The target is a polymerase nucleotidyl transferase domain-containing protein from Cyanophyceae, and the sequence used here may be just one domain of it.

Target sequence: MRKLDALKLVKSHQEELQKLGVKSLNLFGSVARDQANSQSDVDILVELDESIGFFDFFRIKHYLEDLFQCPVDLGTVDALKEHLRQPILEEAIHVF

The site combines a helix rich in phenylalanines with a neighboring strand and a stretch of loop and short helix. The starting binder was a 64-residue minibinder with three helices.

Starting binder: KKYTKEELEEILKEGFKIAEEMVKEAEKRGEGSLEAFYLKSQLEWYYKNPDKFLKNIIRYLENQ

Predicted structure:
Amino acid sequence: MRKLDALKLVKSHQEELQKLGVKSLNLFGSVARDQANSQSDVDILVELDESIGFFDFFRIKHYLEDLFQCPVDLGTVDALKEHLRQPILEEAIHVF
Amino acid sequence: KKYTKEELEEILKEGFKIAEEMVKEAEKRGEGSLEAFYLKSQLEWYYKNPDKFLKNIIRYLENQ
């Protein structure tokens, strides 16, 4: 997926993602570097509302996979090991 | 209230069983994946906070 296409899709669905409990969303990995091909997953880091639980996470993942029509690797920044956070966030594209 | 004490205990037990399987499946797809990091972190927290897990499960079931 092209970086600009991913940005447009996320921005145009920002309100629905926020209703699902997404407080912020960053693209990272091959899509963020504009190096993705047809076999690439979309790597996404989110901040979730405190009320979002274990199973609600999959509603967000499935929504994004339906939106992108490809696999999504979804996670949160706070679940990453500390030494991974800064390098990933430096390459990430903050969408909202 | 919709649930007896016995029903809540069964809901929590089944919730942990399902969550543990989801973690195992995420790890099979990739140990270094963002999903695997997230699910393992959440499961570890819920073992320490089962009352919170139960509340999240019930909210999820009521939104189906």

On the target, the helix carries F54, F55, F57, F58 and K61, the strand includes D73 and L74, and A79, L80, K81 and L84 lie beyond it. All structures, and all verdicts on whether binding rose, fell or held steady, came from computation, not measurement. Each step was built on the best design so far, called the parent, and every substitution is in the binder.

## Step 1: I18V and Y46R

I18, in the binder's first helix, rested against the target's F55. Y46, in the second, lay against F54 and hydrogen-bonded to its backbone. Replacing them with valine and arginine was predicted to be damaging, and the parent was kept. The variant could not be placed on the target with confidence. A shorter side chain and a new charge beside the phenylalanines may both have fitted poorly, but their effects could not be separated.

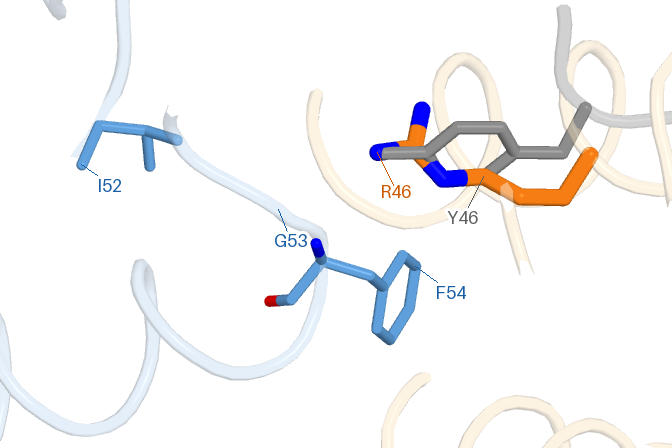
Y46R beside the target's I52, G53 and F54, with the old side chain in gray, the new one in orange and target residues in blue. The close-ups each come from a single predicted structure, whose polar contacts are dashed; the description keeps to bonds found in a majority of the models.

## Step 2: F37Y and Q64E

The binder's F37, in the second helix, touched the target's K81, while Q64, at the end of the chain, grazed the target's R59. These substitutions were predicted to be tolerated, with no real gain, so neither was adopted. Y37 reached the target's A79, L80, K81 and L84, and E64 made no lasting contact. That patch apparently had room for an extra hydroxyl.

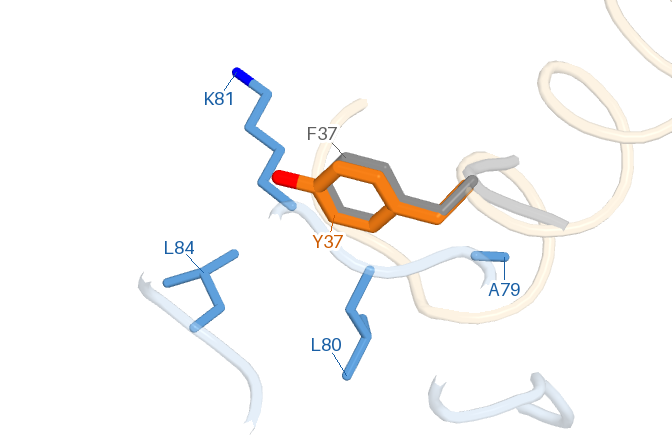
F37Y with the target's A79, L80, K81 and L84.

## Step 3: I57A and Y60W

In the binder's third helix, I57 and Y60 both leaned on the target's F55, and Y60 also met the target's R59. The move to alanine and tryptophan was predicted to be advantageous, and this design became the parent.

Both new residues still touched F55. The binder's N56 gained a hydrogen bond to the F55 backbone, and its L39 reached the target's F57. A small side chain at 57 may have let the helix settle closer, with the broad tryptophan ring covering F55 from the next turn.

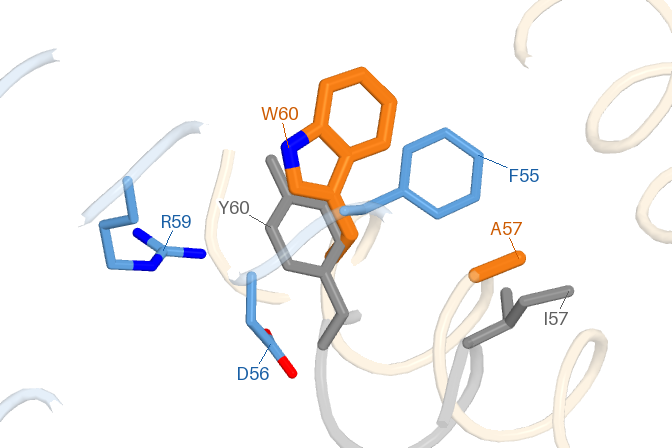
Y60W and I57A with the target's F55, D56 and R59.

## Step 4: F37L and L39W

In the new parent, F37 covered the target's A79, L80, K81 and L84, and L39, also in the second helix, sat against F54, F57 and F58. Leucine at 37 with tryptophan at 39 was predicted to be damaging, and both were dropped.

L37 only brushed the target's A79 and L80, and W39 lost F58. The binder's Y38 also slid off the target's L48 and A79 toward F54. The tryptophan may have been too bulky for its niche, though thinner coverage at 37 could also have contributed.

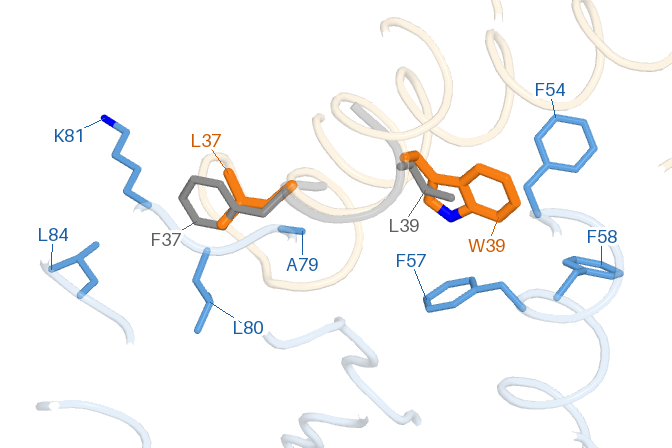
L39W and F37L with the target's F54, F57, F58, A79, L80, K81 and L84.

## Step 5: I18M, R29M and L39F

Here the binder's I18 only skimmed the target's F55, R29 in the first helix lay near the like-charged K61, and L39 occupied its phenylalanine niche. Together, the substitutions were predicted to be severely damaging, and the parent stood.

M18 rested on the target's F55, M29 grazed D41 and D73, and F39 kept leucine's partners. Those contacts hardly explain so large a loss. One clue was that the binder's Y38 again left L48 and A79, suggesting that a ring at 39 displaced its neighbor.

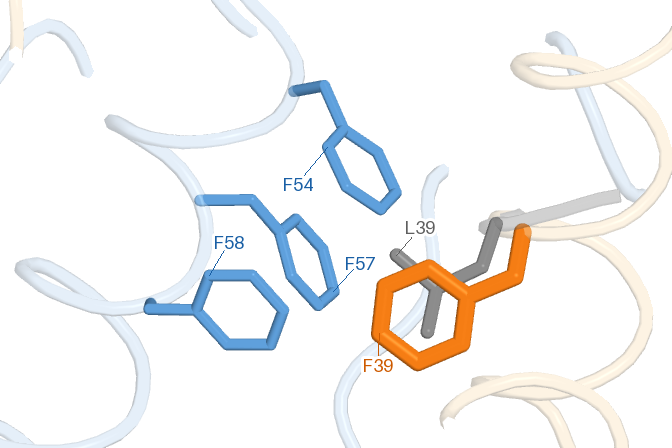
L39F among the target's F54, F57 and F58.

## Step 6: R29K, L39A and A57G

The binder's R29 was near the target's K61, L39 touched F54, F57 and F58, and A57 touched F55. Shortening all of them was predicted to be highly damaging, and the variant was discarded. No reliable binding arrangement emerged. Alanine could have left a gap among the phenylalanines, and glycine tends to destabilize helices, so there was more than one plausible cause.

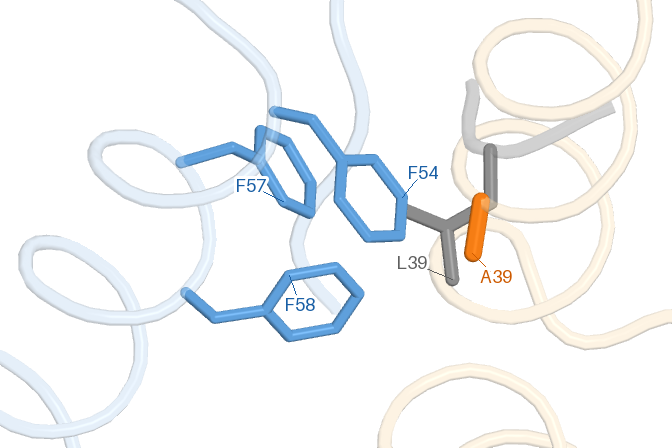
L39A with the target's F54, F57 and F58.

## Step 7: F37M and L43Y

F37 lay across the target's A79, L80, K81 and L84, while L43, further along the second helix, had only a glancing contact with F54. The prediction was that methionine and tyrosine would be tolerated, and the parent did not change. M37 held on to L80, K81 and L84, and Y43 remained peripheral. A flexible hydrophobic chain seemed able to stand in for the ring at 37.

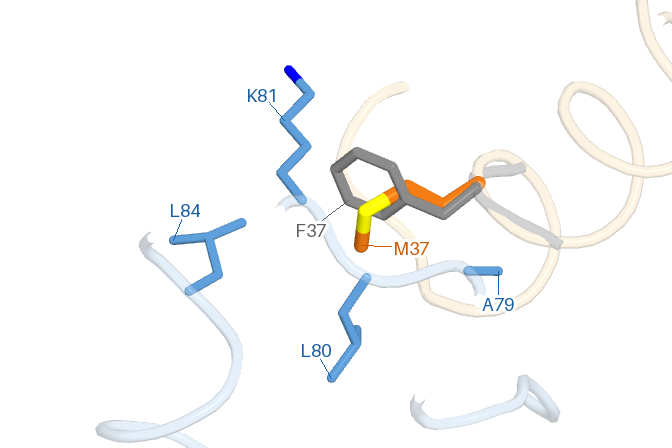
F37M against the target's A79, L80, K81 and L84.

## Step 8: N56F and R59M

In the third helix, the binder's N56 sat against the target's G53 and hydrogen-bonded to D56 and to the backbone of F54 and F55. The binder's R59 formed a salt bridge with the same D56. Making both positions hydrophobic was predicted to be very damaging, so neither substitution survived.

The complex could no longer be modelled confidently. Backbone NH groups at the start of a helix, as here on the target, need hydrogen-bond partners, which phenylalanine cannot supply. Losing the salt bridge may have added to the cost.

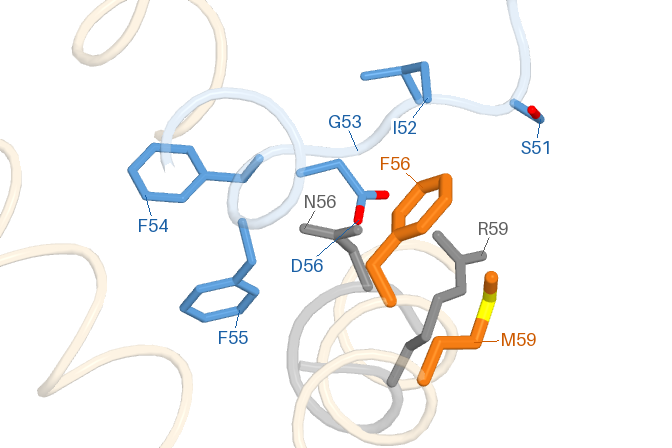
N56F and R59M with the target's S51, I52, G53, F54, F55 and D56.

## Step 9: E35F and W60F

E35, early in the second helix, touched the target's F57 and formed a salt bridge with K61. Its backbone bonded to D73 and L74, although its charge sat close to that of D73. The binder's W60 rested on F55. Phenylalanine at both positions was predicted to be damaging and was not kept.

F35 preserved the backbone bonds and added the target's F58, while F60 touched F55 and the target's R59. The added packing may not have made up for the lost salt bridge or the smaller ring at 60.

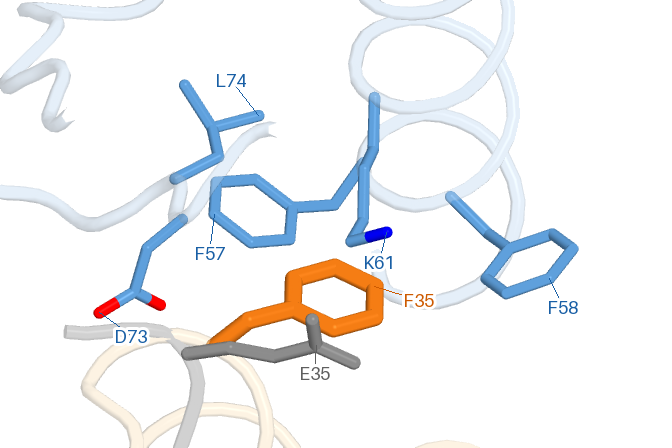
E35F with the target's F57, F58, K61, D73 and L74.

## Step 10: L34P, F37M and N56T

L34, at the start of the second helix, touched the target's D43, L45 and D73, with a backbone hydrogen bond to D73. F37 covered the patch around L80, and N56 bonded to the start of the target's phenylalanine helix. This combination was predicted to be advantageous, and all of it was carried forward.

P34 nestled against the target's F28, D73 and L80, M37 touched L80, K81 and L84, and T56 kept G53 and a bond to the F54 backbone. Several hydrogen bonds disappeared, including the one from the binder's E35 to L74, so the gain was not obvious from the contacts. Proline suits the first turn of a helix and may have stiffened it.

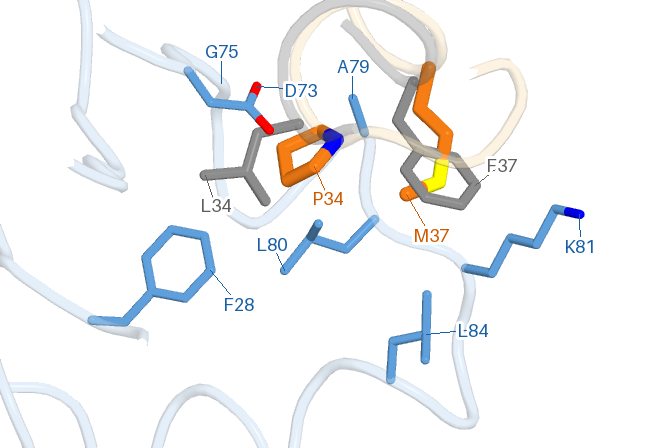
L34P and F37M with the target's F28, D73, G75, A79, L80, K81 and L84.

## Step 11: E35T and Y38A

The binder's E35 still paired with the target's K61, and Y38, a turn along, spanned L48, F57, T76 and A79. A heavily damaging effect was predicted for threonine and alanine at these positions, and the parent was retained.

T35 made new hydrogen bonds to the target's D73 and L74 but lost the salt bridge. A38 reached only F57, and the binder's P34 came away from L80. The new bonds probably could not offset losing both a charge pair and a large buried ring.

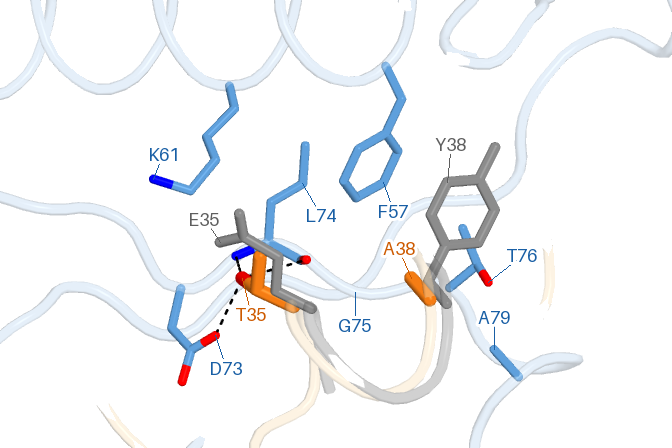
E35T and Y38A with the target's F57, K61, D73, L74, G75, T76 and A79.

## Step 12: M22A and G32D

M22, in the first helix, lay on the target's F55 and F58. G32, in the following loop, had no consistent partner. Alanine and aspartate here were predicted to be advantageous, giving a new parent.

A22 kept contact with F58, and D32 formed a salt bridge with the target's K81. The binder's R29 also engaged the target, pairing with D41, bonding to the V72 backbone and resting on D73. The new charge pairs may have driven the gain, perhaps with the smaller alanine allowing a closer approach.

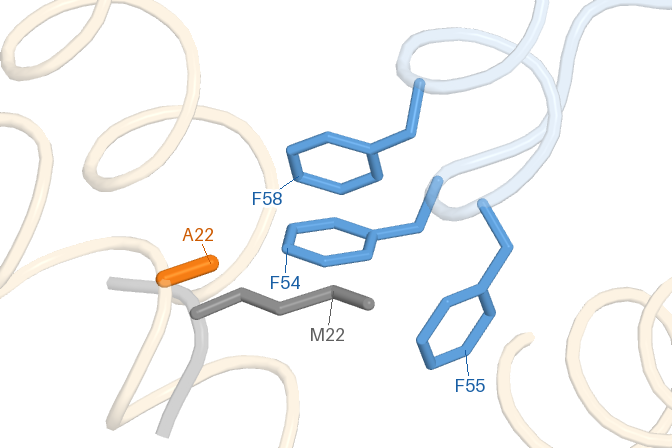
M22A with the target's F54, F55 and F58.

## Step 13: A19V and S33R

A19, in the first helix, touched the target's F54, and the loop residue S33 grazed D73. Enlarging both was predicted to be strongly damaging, and the variant was set aside.

V19 still touched F54, and R33 formed salt bridges with the target's D43 and D73. However, the binder's R29 lost its hold on D41, V72 and D73. The arginines may have competed for one acidic patch, or valine may have crowded F54.

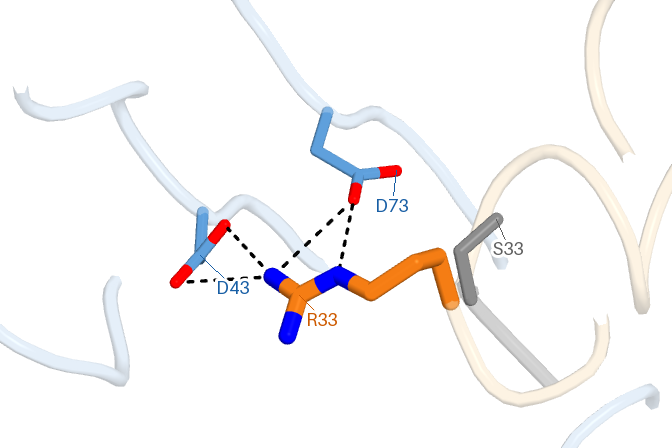
S33R with the target's D43 and D73.

## Step 14: R29K and A57I

R29 linked the binder to the target's D41, V72 and D73, and A57 sat against F55. Introducing lysine and restoring the original isoleucine was predicted to be damaging, so the parent stayed.

K29 kept the D41 salt bridge but lost V72 and D73. I57 touched F55, while the binder's T56 lost its bond to the F54 backbone. This fitted the idea that bulk at 57 held the third helix away, though lysine's more limited hydrogen bonding may also have mattered.

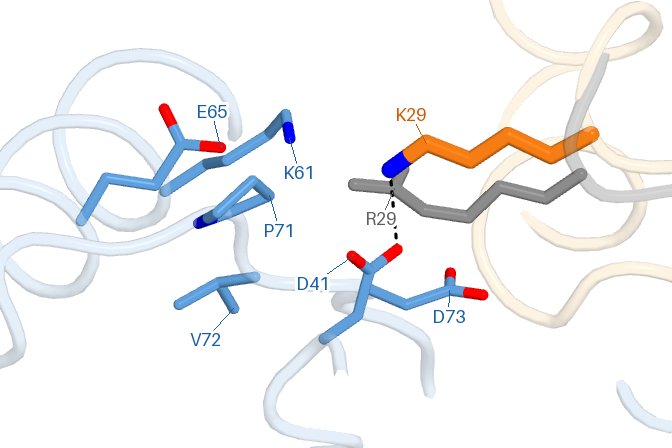
R29K with the target's D41, K61, E65, P71, V72 and D73.

## Step 15: R29Y and Q42I

R29 had the same partners as before, and Q42, in the second helix, lay against the target's F54. Tyrosine and isoleucine were predicted to be deeply damaging and were rejected. With no trustworthy placement of the binder, the cause was uncertain. Tyrosine could not have paired with D41 as arginine did, and a branched side chain at 42 may have crowded F54.

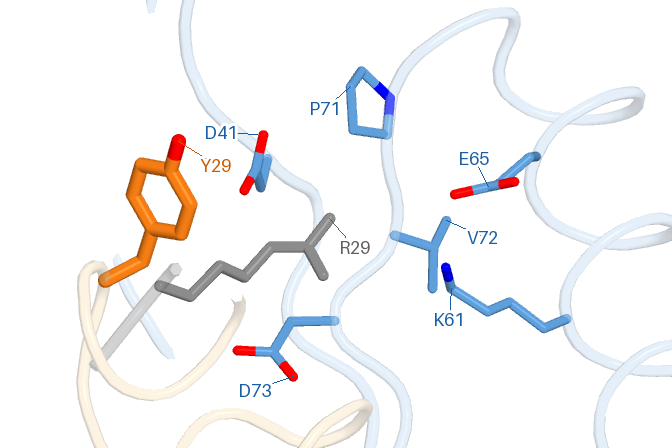
R29Y, laid onto the parent's pose, with the target's D41, K61, E65, P71, V72 and D73.

## Step 16: D32V and L39I

The binder's D32 paired with the target's K81, and L39 sat among F54, F57 and F58. The switch to valine and isoleucine was predicted to be severely damaging, leaving the parent in place. Again, no convincing complex was obtained. Valine removed the charge and may have strained the loop, while isoleucine, though the same size as leucine, branches nearer the backbone and may have fitted the niche badly.

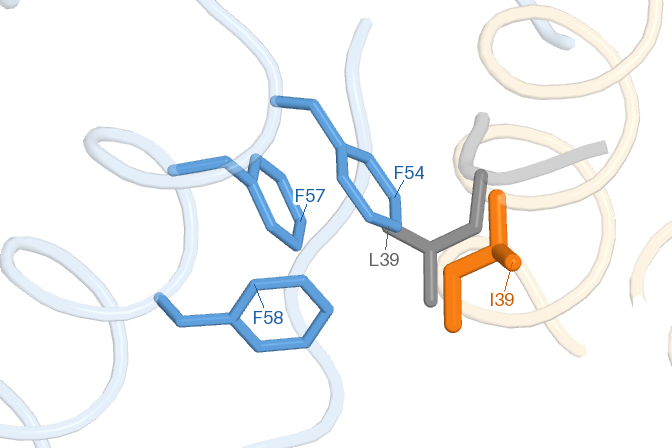
L39I with the target's F54, F57 and F58.

## Step 17: W45K and Y46S

In the second helix, W45 had no regular contact with the target, whereas Y46 lay on F54 and bonded to its backbone. Lysine and serine were predicted to be advantageous, and both entered the parent.

K45 stayed clear of the target and S46 only brushed F54. Elsewhere, the binder's V23 reached F54, K52 bonded to the E50 backbone and W60 gained F58, while A22 lost F58 and R29 lost its D41 salt bridge. Removing bulk may have let the helices reseat around the phenylalanines. That would also fit step 1, where another large residue, arginine, occupied position 46.

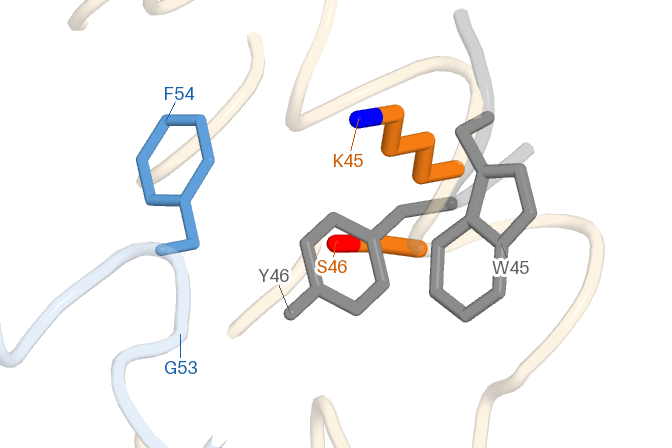
Y46S and W45K with the target's G53 and F54.

## Step 18: K52E and A57M

In the third helix, K52 bonded to the backbone of the target's E50, and A57 touched F55. Glutamate and methionine were predicted to be damaging, and neither was taken up.

E52 lost contact with the target, plausibly because it could not donate that hydrogen bond and faced a like charge. M57 still touched F55, but the binder's V23 left F54 and its M37 left L80 and L84, even as R29 regained D41. Extra bulk at 57 may again have shifted the binder.

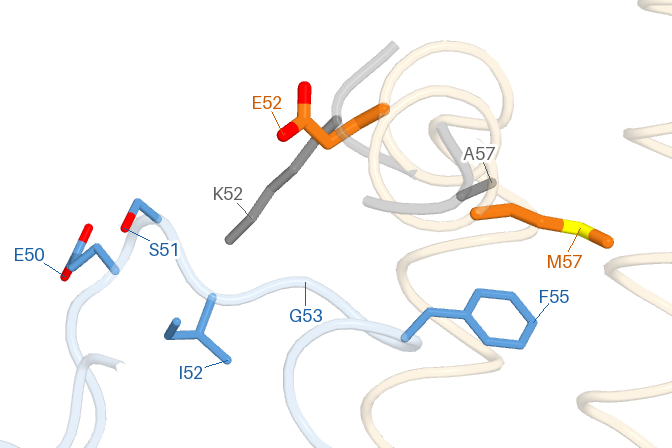
K52E and A57M with the target's E50, S51, I52, G53 and F55.

## What the target wants

The best design came from step 17. It carried M22A, G32D, L34P, F37M, W45K, Y46S, N56T, I57A and Y60W, had a confidently modelled interface, and was predicted to bind far better than the starting design.

Final binder: KKYTKEELEEILKEGFKIAEEAVKEAEKRGEDSPEAMYLKSQLEKSYKNPDKFLKTAIRWLENQ

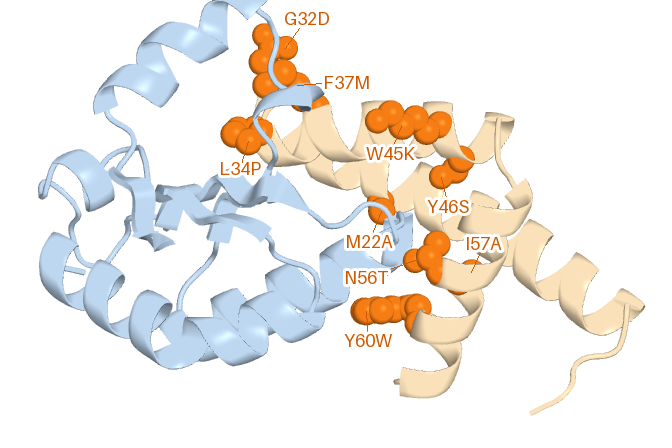
The whole final complex, with the target in pale blue, the binder in pale orange and side chains that differ from the start as orange spheres.

Because substitutions always came in groups, the lessons for single positions are inferences. The predictions favored a close hydrophobic fit around the target's F54, F55, F57 and F58. On the binder, that meant leucine at 39, tyrosine at 38 reaching toward T76 and A79, and tryptophan at 60, supported by I18, V23 and F53. Small residues at 19, 22, 46 and 57 completed the fit. Proline at 34 and methionine at 37 covered the area around the target's L80, where aromatic residues at 37 were also accepted.

Around this core, the predictions favored matched polar partners: the binder's D32 for the target's K81, E35 for K61, R59 for D56 and K52 for the E50 backbone, with a small hydrogen-bonding residue at 56 facing the start of the phenylalanine helix. Every variant that replaced the binder's R29 fared worse, although that residue was not a steady contact in the final model.

The predictions argued against replacing L39, stripping the ring from 38, putting glycine or bulk at 57, adding arginine at 33, and trading the polar partners for hydrophobic side chains.